Engineer: This site on 3-dehydroquinate synthase asks a binder to cover greasy helical side chains while accommodating the charges and backbone groups around them.

The target: MAADERENGQRALLNLGHTFGHAIEAHMGYGNWLHGEAIAAGMVMAARTAERLGQFQAQETDRIIALFLRAGLPVHGPEAMSAEMYLPHMMRDKKVLAGELRLVLPLSIGRSEVRGSVAHDMVLAAINDCQQS

The starting minibinder: SEDDDEVEEAVEILESFADKSDDFSVKFSDERVDELVKAYKILKRSLKDGEELDWLTSVIIRALPYHFNVDDQ

Co-folded model of the target and the binder:
């Protein structure tokens, strides 16, 4: 059964950044990162994933990052949390098909979708893009 | 004091954004977003406990990425 495009778009907006952000919260222990901080970093990771998939432009990600930095929100994942540490938490957040991730990813500012079958290596690469080195 | 007036104005600004954060049809101008960011920073500096900070960050992350204007460039 195909999902309604309108429902997917609105539901996706509510959840942007949450799969990555919940992984941060779960891994770091609830209370160590504020919810909004974890989601902010998660939104940047989702945007970087969407860039690597060719559906979101880097300058849009840079605009989001600049806005978050002005607000004092984090744009990097925790230093102690390598990209591989995200996957177990992310897989528990939603049912997945045969080990494939389903992620809320942006199409443009203010517009997102649920994207299925995102390769683990692409997600790891996007998370690494958001690590401070 | 008059410095406390700045905090009270920041609260009113943030609450106006919180009232609209669930309406995804609302878009904010860059000037409104700057106003929100300034209010957020004032309150973040002034708040004393983690529960208030959690609420504050929840409002800002719902308002900013869903509601700011797209560049016409």
């Amino acid at each position: 059964m195909a999902a309604d495009e309108r429902e997917n778009g609105q539901r996706a907006l509510l959840n942007l950044g949450h799969t990555f952000g919940h992984a941060i919260e779960a891994h770091m222990g609830y209370g160590n990162w504020l919810h909004g901080e974890a989601i902010a970093a998660g939104m940047v990771m989702a945007a970087r994933t969407a860039e690597r998939l060719g559906q979101f432009q880097a300058q849009e990600t840079d605009r989001i990052i600049a806005l978050f930095l002005r607000a004092g929100l984090p744009v990097h994942g925790p230093e102690a949390m390598s990209a591989e540490m995200y996957l177990p938490h992310m897989m528990r957040d939603k049912k997945v098909l045969a080990g494939e991730l389903r992620l809320v990813l942006p199409l443009s500012i203010g517009r997102s979708e649920v994207r299925g079958s995102v390769a683990h290596d692409m997600v790891l690469a996007a998370i690494n893009d958001c690590q401070q080195s | 004091s008059e410095d406390d007036d700045e905090v009270e104005e920041a609260v009113e600004i943030l609450e106006s954004f919180a009232d609209k954060s669930d309406d995804f049809s609302v878009k904010f101008s860059d000037e409104r977003v700057d106003e929100l960011v300034k209010a957020y920073k004032i309150l973040k500096r002034s708040l004393k406990d983690g529960e208030e900070l959690d609420w504050l960050t929840s409002v800002i992350i719902r308002a900013l990425p869903y509601h700011f204007n797209v560049d016409d460039q």

Analyst: Every structure and binding outcome here is a computer prediction, not a measurement.

Engineer: Should the binder with isoleucine 61 to glutamine and aspartate 71 to serine be considered a gain-of-binding variant?

Analyst: No, it is predicted to lose binding, so the start remains the running best. Ile61 rests against target Gly36, Ile39 and Ala40, while Asp71 has no lasting contact. The variant cannot be placed reliably, perhaps because an amide suits that nonpolar patch poorly.

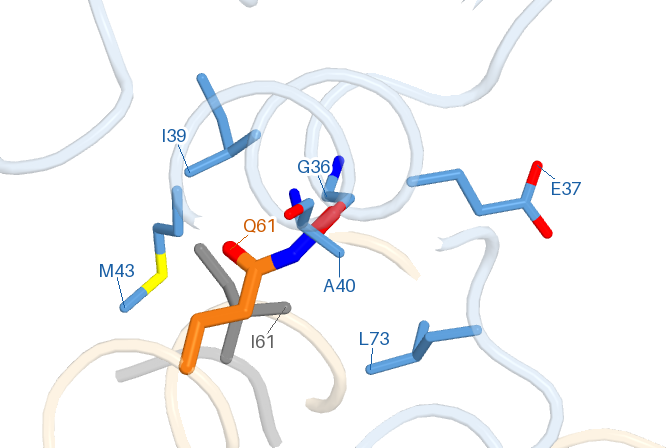
Isoleucine 61 (gray) to glutamine (orange), with target residues including Gly36, Ile39 and Ala40 in blue. Here and below, any dashes link polar atoms that lie close in one sampled model; the text follows the consensus of the predictions, so the two can differ.

Engineer: Does tyrosine 40 to phenylalanine, with leucine 64 to asparagine, reduce binding?

Analyst: Yes, it reduces predicted binding. Tyr40 originally touches target Ala71, and Leu64 meets target Leu67. The new arrangement is uncertain, but losing the leucine pairing or the tyrosine hydroxyl could matter.

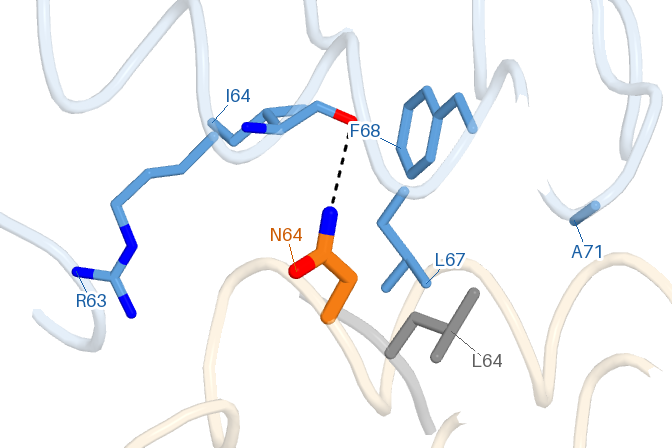
Leucine 64 to asparagine, near target Leu67 and Phe68.

Engineer: Is tyrosine 40 to glutamate, with phenylalanine 68 to aspartate, harmful or helpful?

Analyst: Harmful, apparently, in the model. Binder Phe68 lies against target Arg63, Leu67 and Ile109. No dependable complex emerges once both rings become carboxylates, which are probably costly to bury.

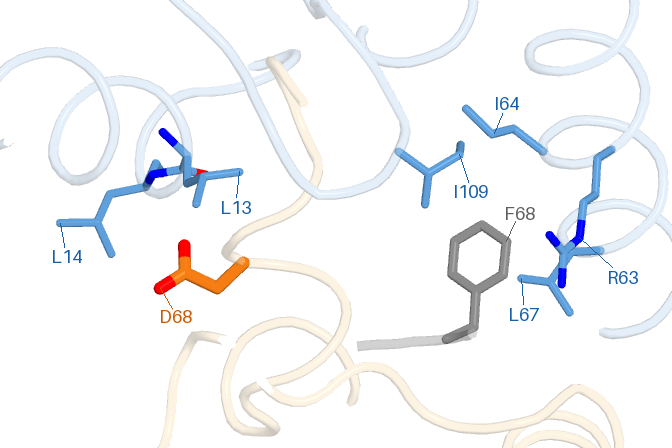
Phenylalanine 68 to aspartate, overlaid on the earlier pose beside target Arg63, Leu67 and Ile109.

Engineer: Can valine 37 to glutamate, with phenylalanine 68 to tyrosine, be regarded as beneficial?

Analyst: No, it is computed to be detrimental. Val37 sits against target Arg70 and Ala71. Both mutations add polarity to packing side chains, a possible cause, though the variant's placement is unresolved.

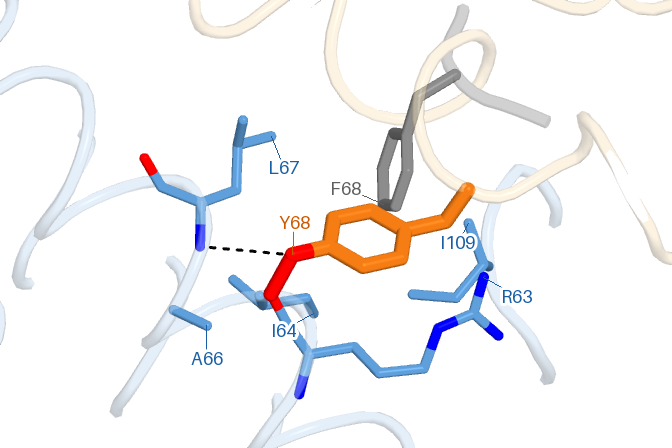
Phenylalanine 68 to tyrosine, near target Arg63, Leu67 and Ile109.

Engineer: Is valine 37 to isoleucine likely to strengthen binding?

Analyst: Yes, a gain is predicted, making this the running best. On the binder's second helix, Ile37 keeps target Arg70 and Ala71, and its extra carbon may fill the space better. Binder Thr57 also gains contact with target Leu34 and a hydrogen bond to the backbone of target Gly36.

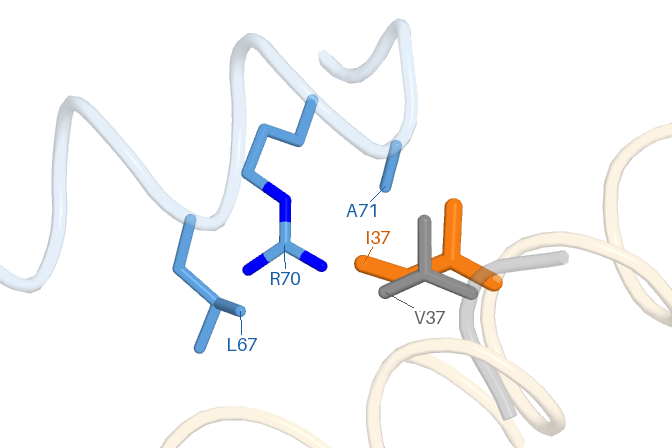
Valine 37 to isoleucine, beside target Arg70 and Ala71.

Engineer: Should aspartate 54 to histidine, with tyrosine 66 to tryptophan, count as a gain of binding?

Analyst: No, it loses modelled binding. Trp66 keeps target Leu13 and adds Gly110, but His54 gives up aspartate's hydrogen bond to the backbone of target His35. Binder Thr57 loses its new contacts too, suggesting that the third helix sits less securely.

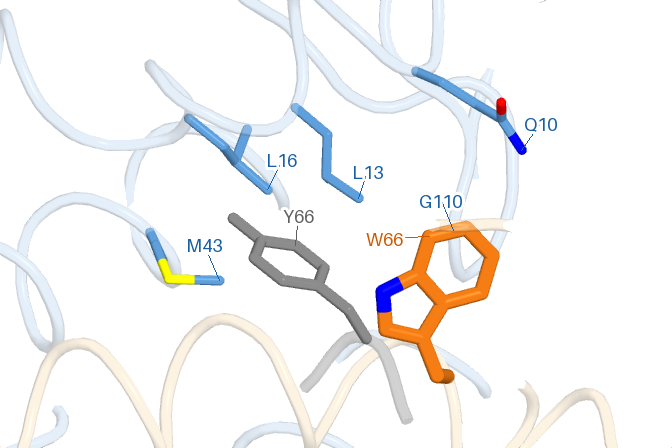
Tyrosine 66 to tryptophan, near target Leu13 and Gly110.

Engineer: Does glycine 50 to arginine, with phenylalanine 68 to leucine, reduce binding?

Analyst: No, predicted binding increases, and both mutations carry forward. Where glycine has no stable contact, Arg50 reaches target Gly31 and Leu34 and hydrogen-bonds to the backbone of target Trp33. Leu68 retains only target Leu67, so the new hold on the target loop may outweigh the lost ring contacts, though neither mutation is tested alone.

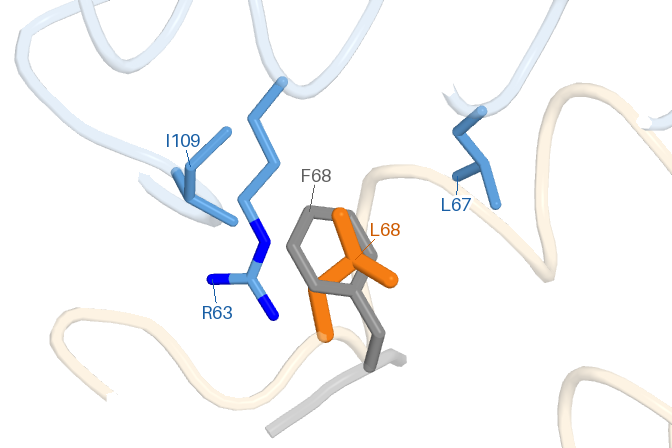
Phenylalanine 68 to leucine, with target Arg63, Leu67 and Ile109.

Engineer: Is isoleucine 37 to glutamate harmful or helpful?

Analyst: Very harmful, the prediction suggests. Isoleucine's packing against target Arg70 and Ala71 gives way to no trustworthy complex at all. Despite the nearby positive charge, this position seems to need hydrocarbon, consistent with the earlier glutamate round.

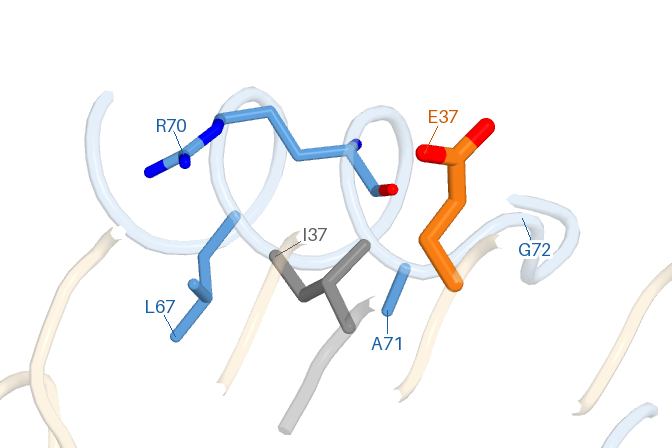
Isoleucine 37 to glutamate, beside target Arg70 and Ala71.

Engineer: Can tyrosine 66 to asparagine, with leucine 68 to methionine, be regarded as beneficial?

Analyst: Yes, it is predicted to be beneficial and becomes the running best. Asn66 still touches target Leu13 but drops tyrosine's hydrogen bond to that backbone and its contacts with target Leu16 and Met43. Met68 keeps target Leu67. Binder Arg62, Pro65 and Val70 gain target Leu14, Ile64 and Arg63 respectively, so this stretch may settle better as a whole.

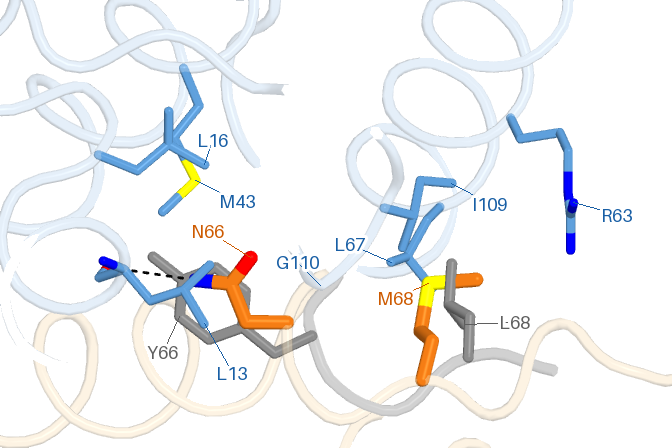
Tyrosine 66 to asparagine and leucine 68 to methionine, near target Leu13 and Leu67.

Engineer: Is serine 25 to tyrosine, with lysine 44 to tryptophan, likely to strengthen binding?

Analyst: No, it is expected to weaken it greatly. Position 25 only grazes target Gln10 either way. Trp44 trades lysine's salt bridge with target Glu37 for contact with target Leu34, plausibly a poor exchange, and the contacts gained in the previous round disappear.

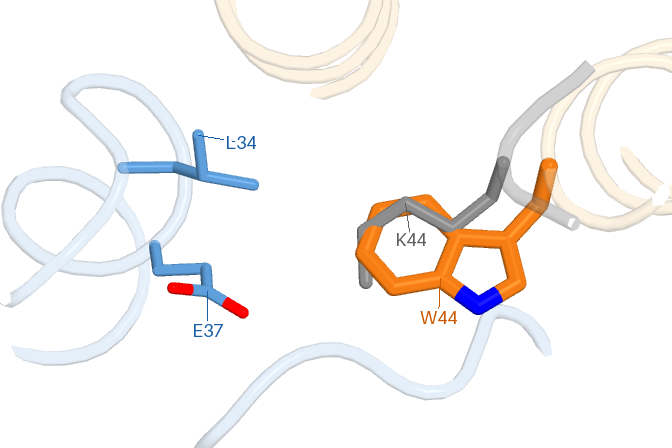
Lysine 44 to tryptophan, beside target Leu34 and Glu37.

Engineer: Should aspartate 23 to glutamate, with aspartate 54 to glutamate, be considered a gain-of-binding variant?

Analyst: No, computed binding falls sharply. Position 23 loses its faint touch on target Gln10, while Glu54 keeps the hydrogen bond to target His35 and adds Leu34. Binder Val70 leaves target Arg63 and Ile109 as other loop contacts shift. These changes do not readily explain so large a loss.

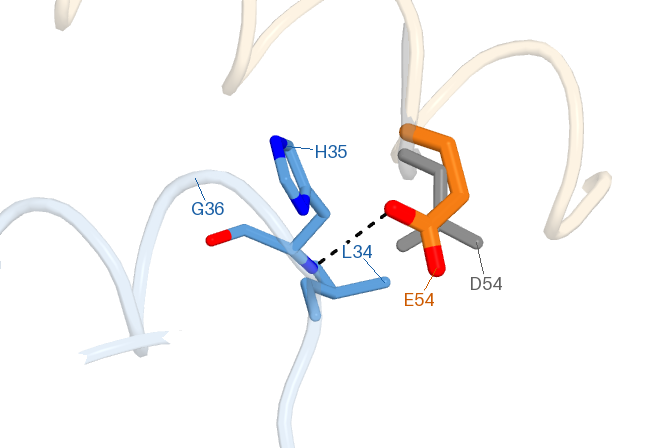
Aspartate 54 to glutamate, near target Leu34 and His35.

Engineer: Does phenylalanine 24 to glutamine, with isoleucine 61 to methionine, reduce binding?

Analyst: Yes, it reduces modelled binding. Met61 keeps the same partners as isoleucine. Gln24 still meets target Gln10 and Leu13, but loses target Leu14 and the hydrogen bond from its own backbone to Gln10. The missing ring may be responsible, though methionine could also fit less well.

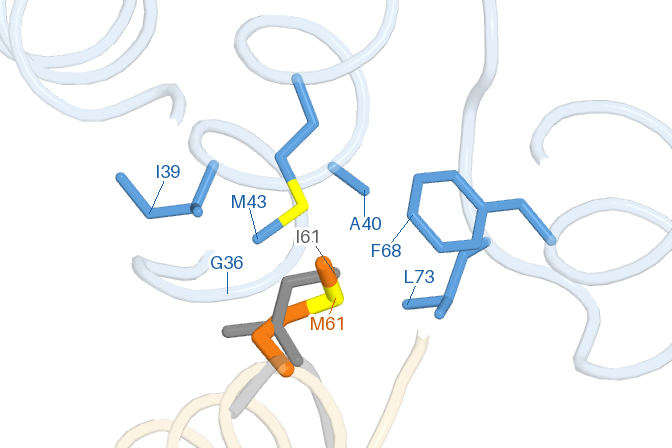
Isoleucine 61 to methionine, among target Ile39, Ala40, Met43 and Phe68.

Engineer: Is phenylalanine 24 to leucine, with arginine 62 to serine, harmful or helpful?

Analyst: Harmful, going by the prediction. Both original residues touch target Leu14, and neither smaller replacement does, which may leave it exposed. Position 24 again loses its hydrogen bond to target Gln10, and binder Met68 leaves target Leu67.

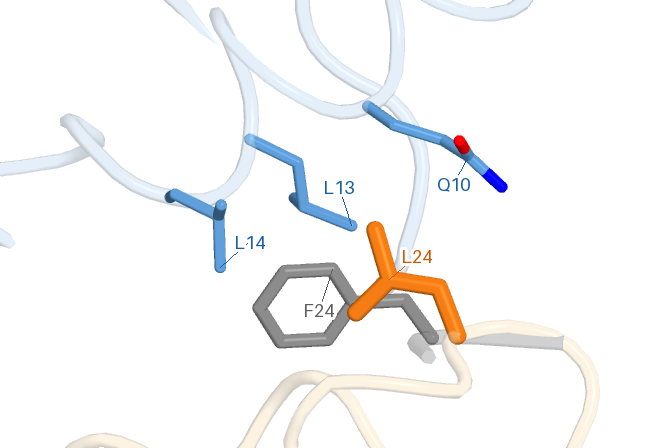
Phenylalanine 24 to leucine, beside target Gln10, Leu13 and Leu14.

Engineer: Can arginine 62 to lysine, with proline 65 to glutamate, be regarded as beneficial?

Analyst: No, it is predicted to be detrimental. Lys62 preserves the contact with target Leu14. Pro65 nestles among target Met43, Ile64 and Phe68, whereas glutamate keeps only Met43, probably a mismatch of charge and greasy surface.

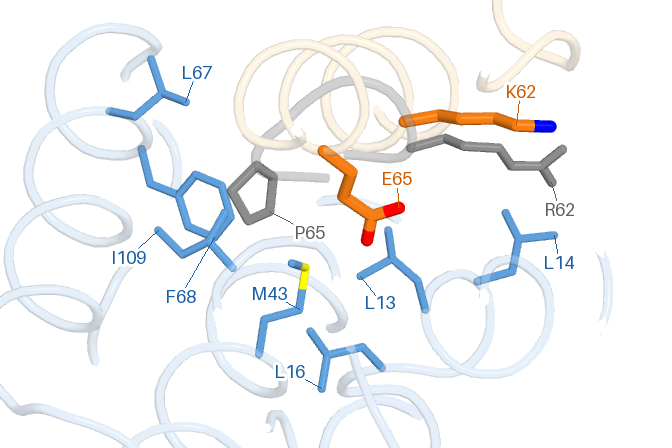
Proline 65 to glutamate and arginine 62 to lysine, near target Leu14, Met43 and Phe68.

Engineer: Is lysine 41 to arginine, with proline 65 to threonine, likely to strengthen binding?

Analyst: No, the model suggests it weakens it. Arg41 keeps lysine's hydrogen bond to the backbone of target Arg70 but loses target Ala71. Thr65 abandons proline's partners for target Leu13, and neighbouring contacts rearrange, hinting that proline helps shape the binder loop.

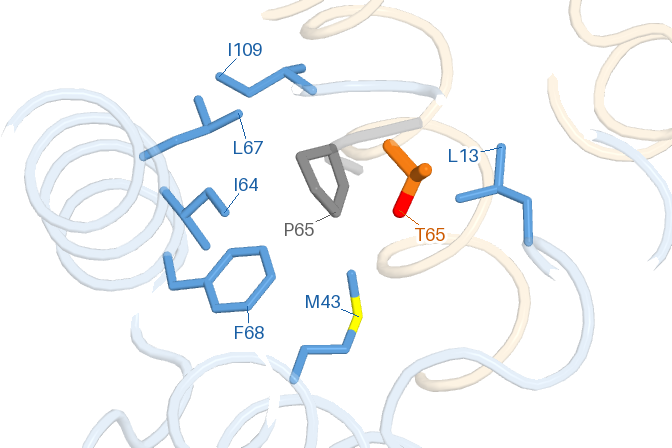
Proline 65 to threonine, with target Leu13, Met43, Ile64 and Phe68.

Engineer: Should arginine 62 to tryptophan, with leucine 64 to arginine, count as a gain of binding?

Analyst: No, a large loss is predicted. The original residues cover target Leu14 and Leu67 respectively, and the variant finds no convincing placement. Tryptophan's bulk, a charge against Leu67, or both could be the cause.

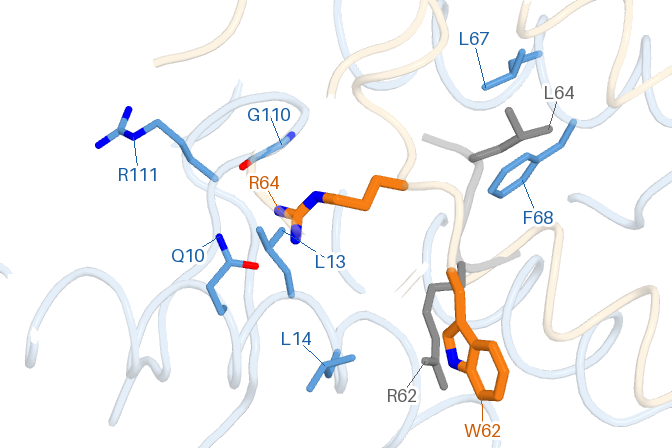
Arginine 62 to tryptophan and leucine 64 to arginine, overlaid on the earlier pose near target Leu14 and Leu67.

Engineer: Which design is best overall?

Analyst: The one from round nine, predicted to bind far better than the start, with a confidently modelled interface. It carries valine 37 to isoleucine, glycine 50 to arginine, tyrosine 66 to asparagine and phenylalanine 68 to methionine.

Its sequence: SEDDDEVEEAVEILESFADKSDDFSVKFSDERVDELIKAYKILKRSLKDREELDWLTSVIIRALPNHMNVDDQ

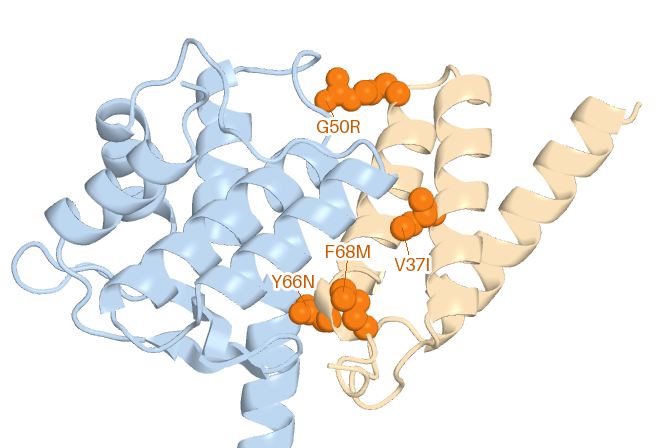
The final complex, target pale blue and binder pale orange, with side chains changed from the start as orange spheres.

Engineer: What does this target want from a binder?

Analyst: The predictions favor a nonpolar core: binder Ile61 and Pro65 over target Met43 and Phe68, binder Leu64 and Met68 against target Leu67, and binder Phe24 across target Leu13 and Leu14. At binder position 37, the only one varied alone, they prefer isoleucine to valine and strongly disfavor glutamate.

Around that core, the favored design pairs binder Asp34 and Lys44 with target Arg70 and Glu37, while binder Lys41, Arg50, Asp54 and Thr57 hydrogen-bond to the target backbone. Aromatic rings appear unnecessary at binder positions 66 and 68. With the caution that paired mutations share the blame, the predictions argue against putting polar or charged side chains in the core, replacing the binder's Pro65 or Asp54, or trading its Lys44 salt bridge for bulk.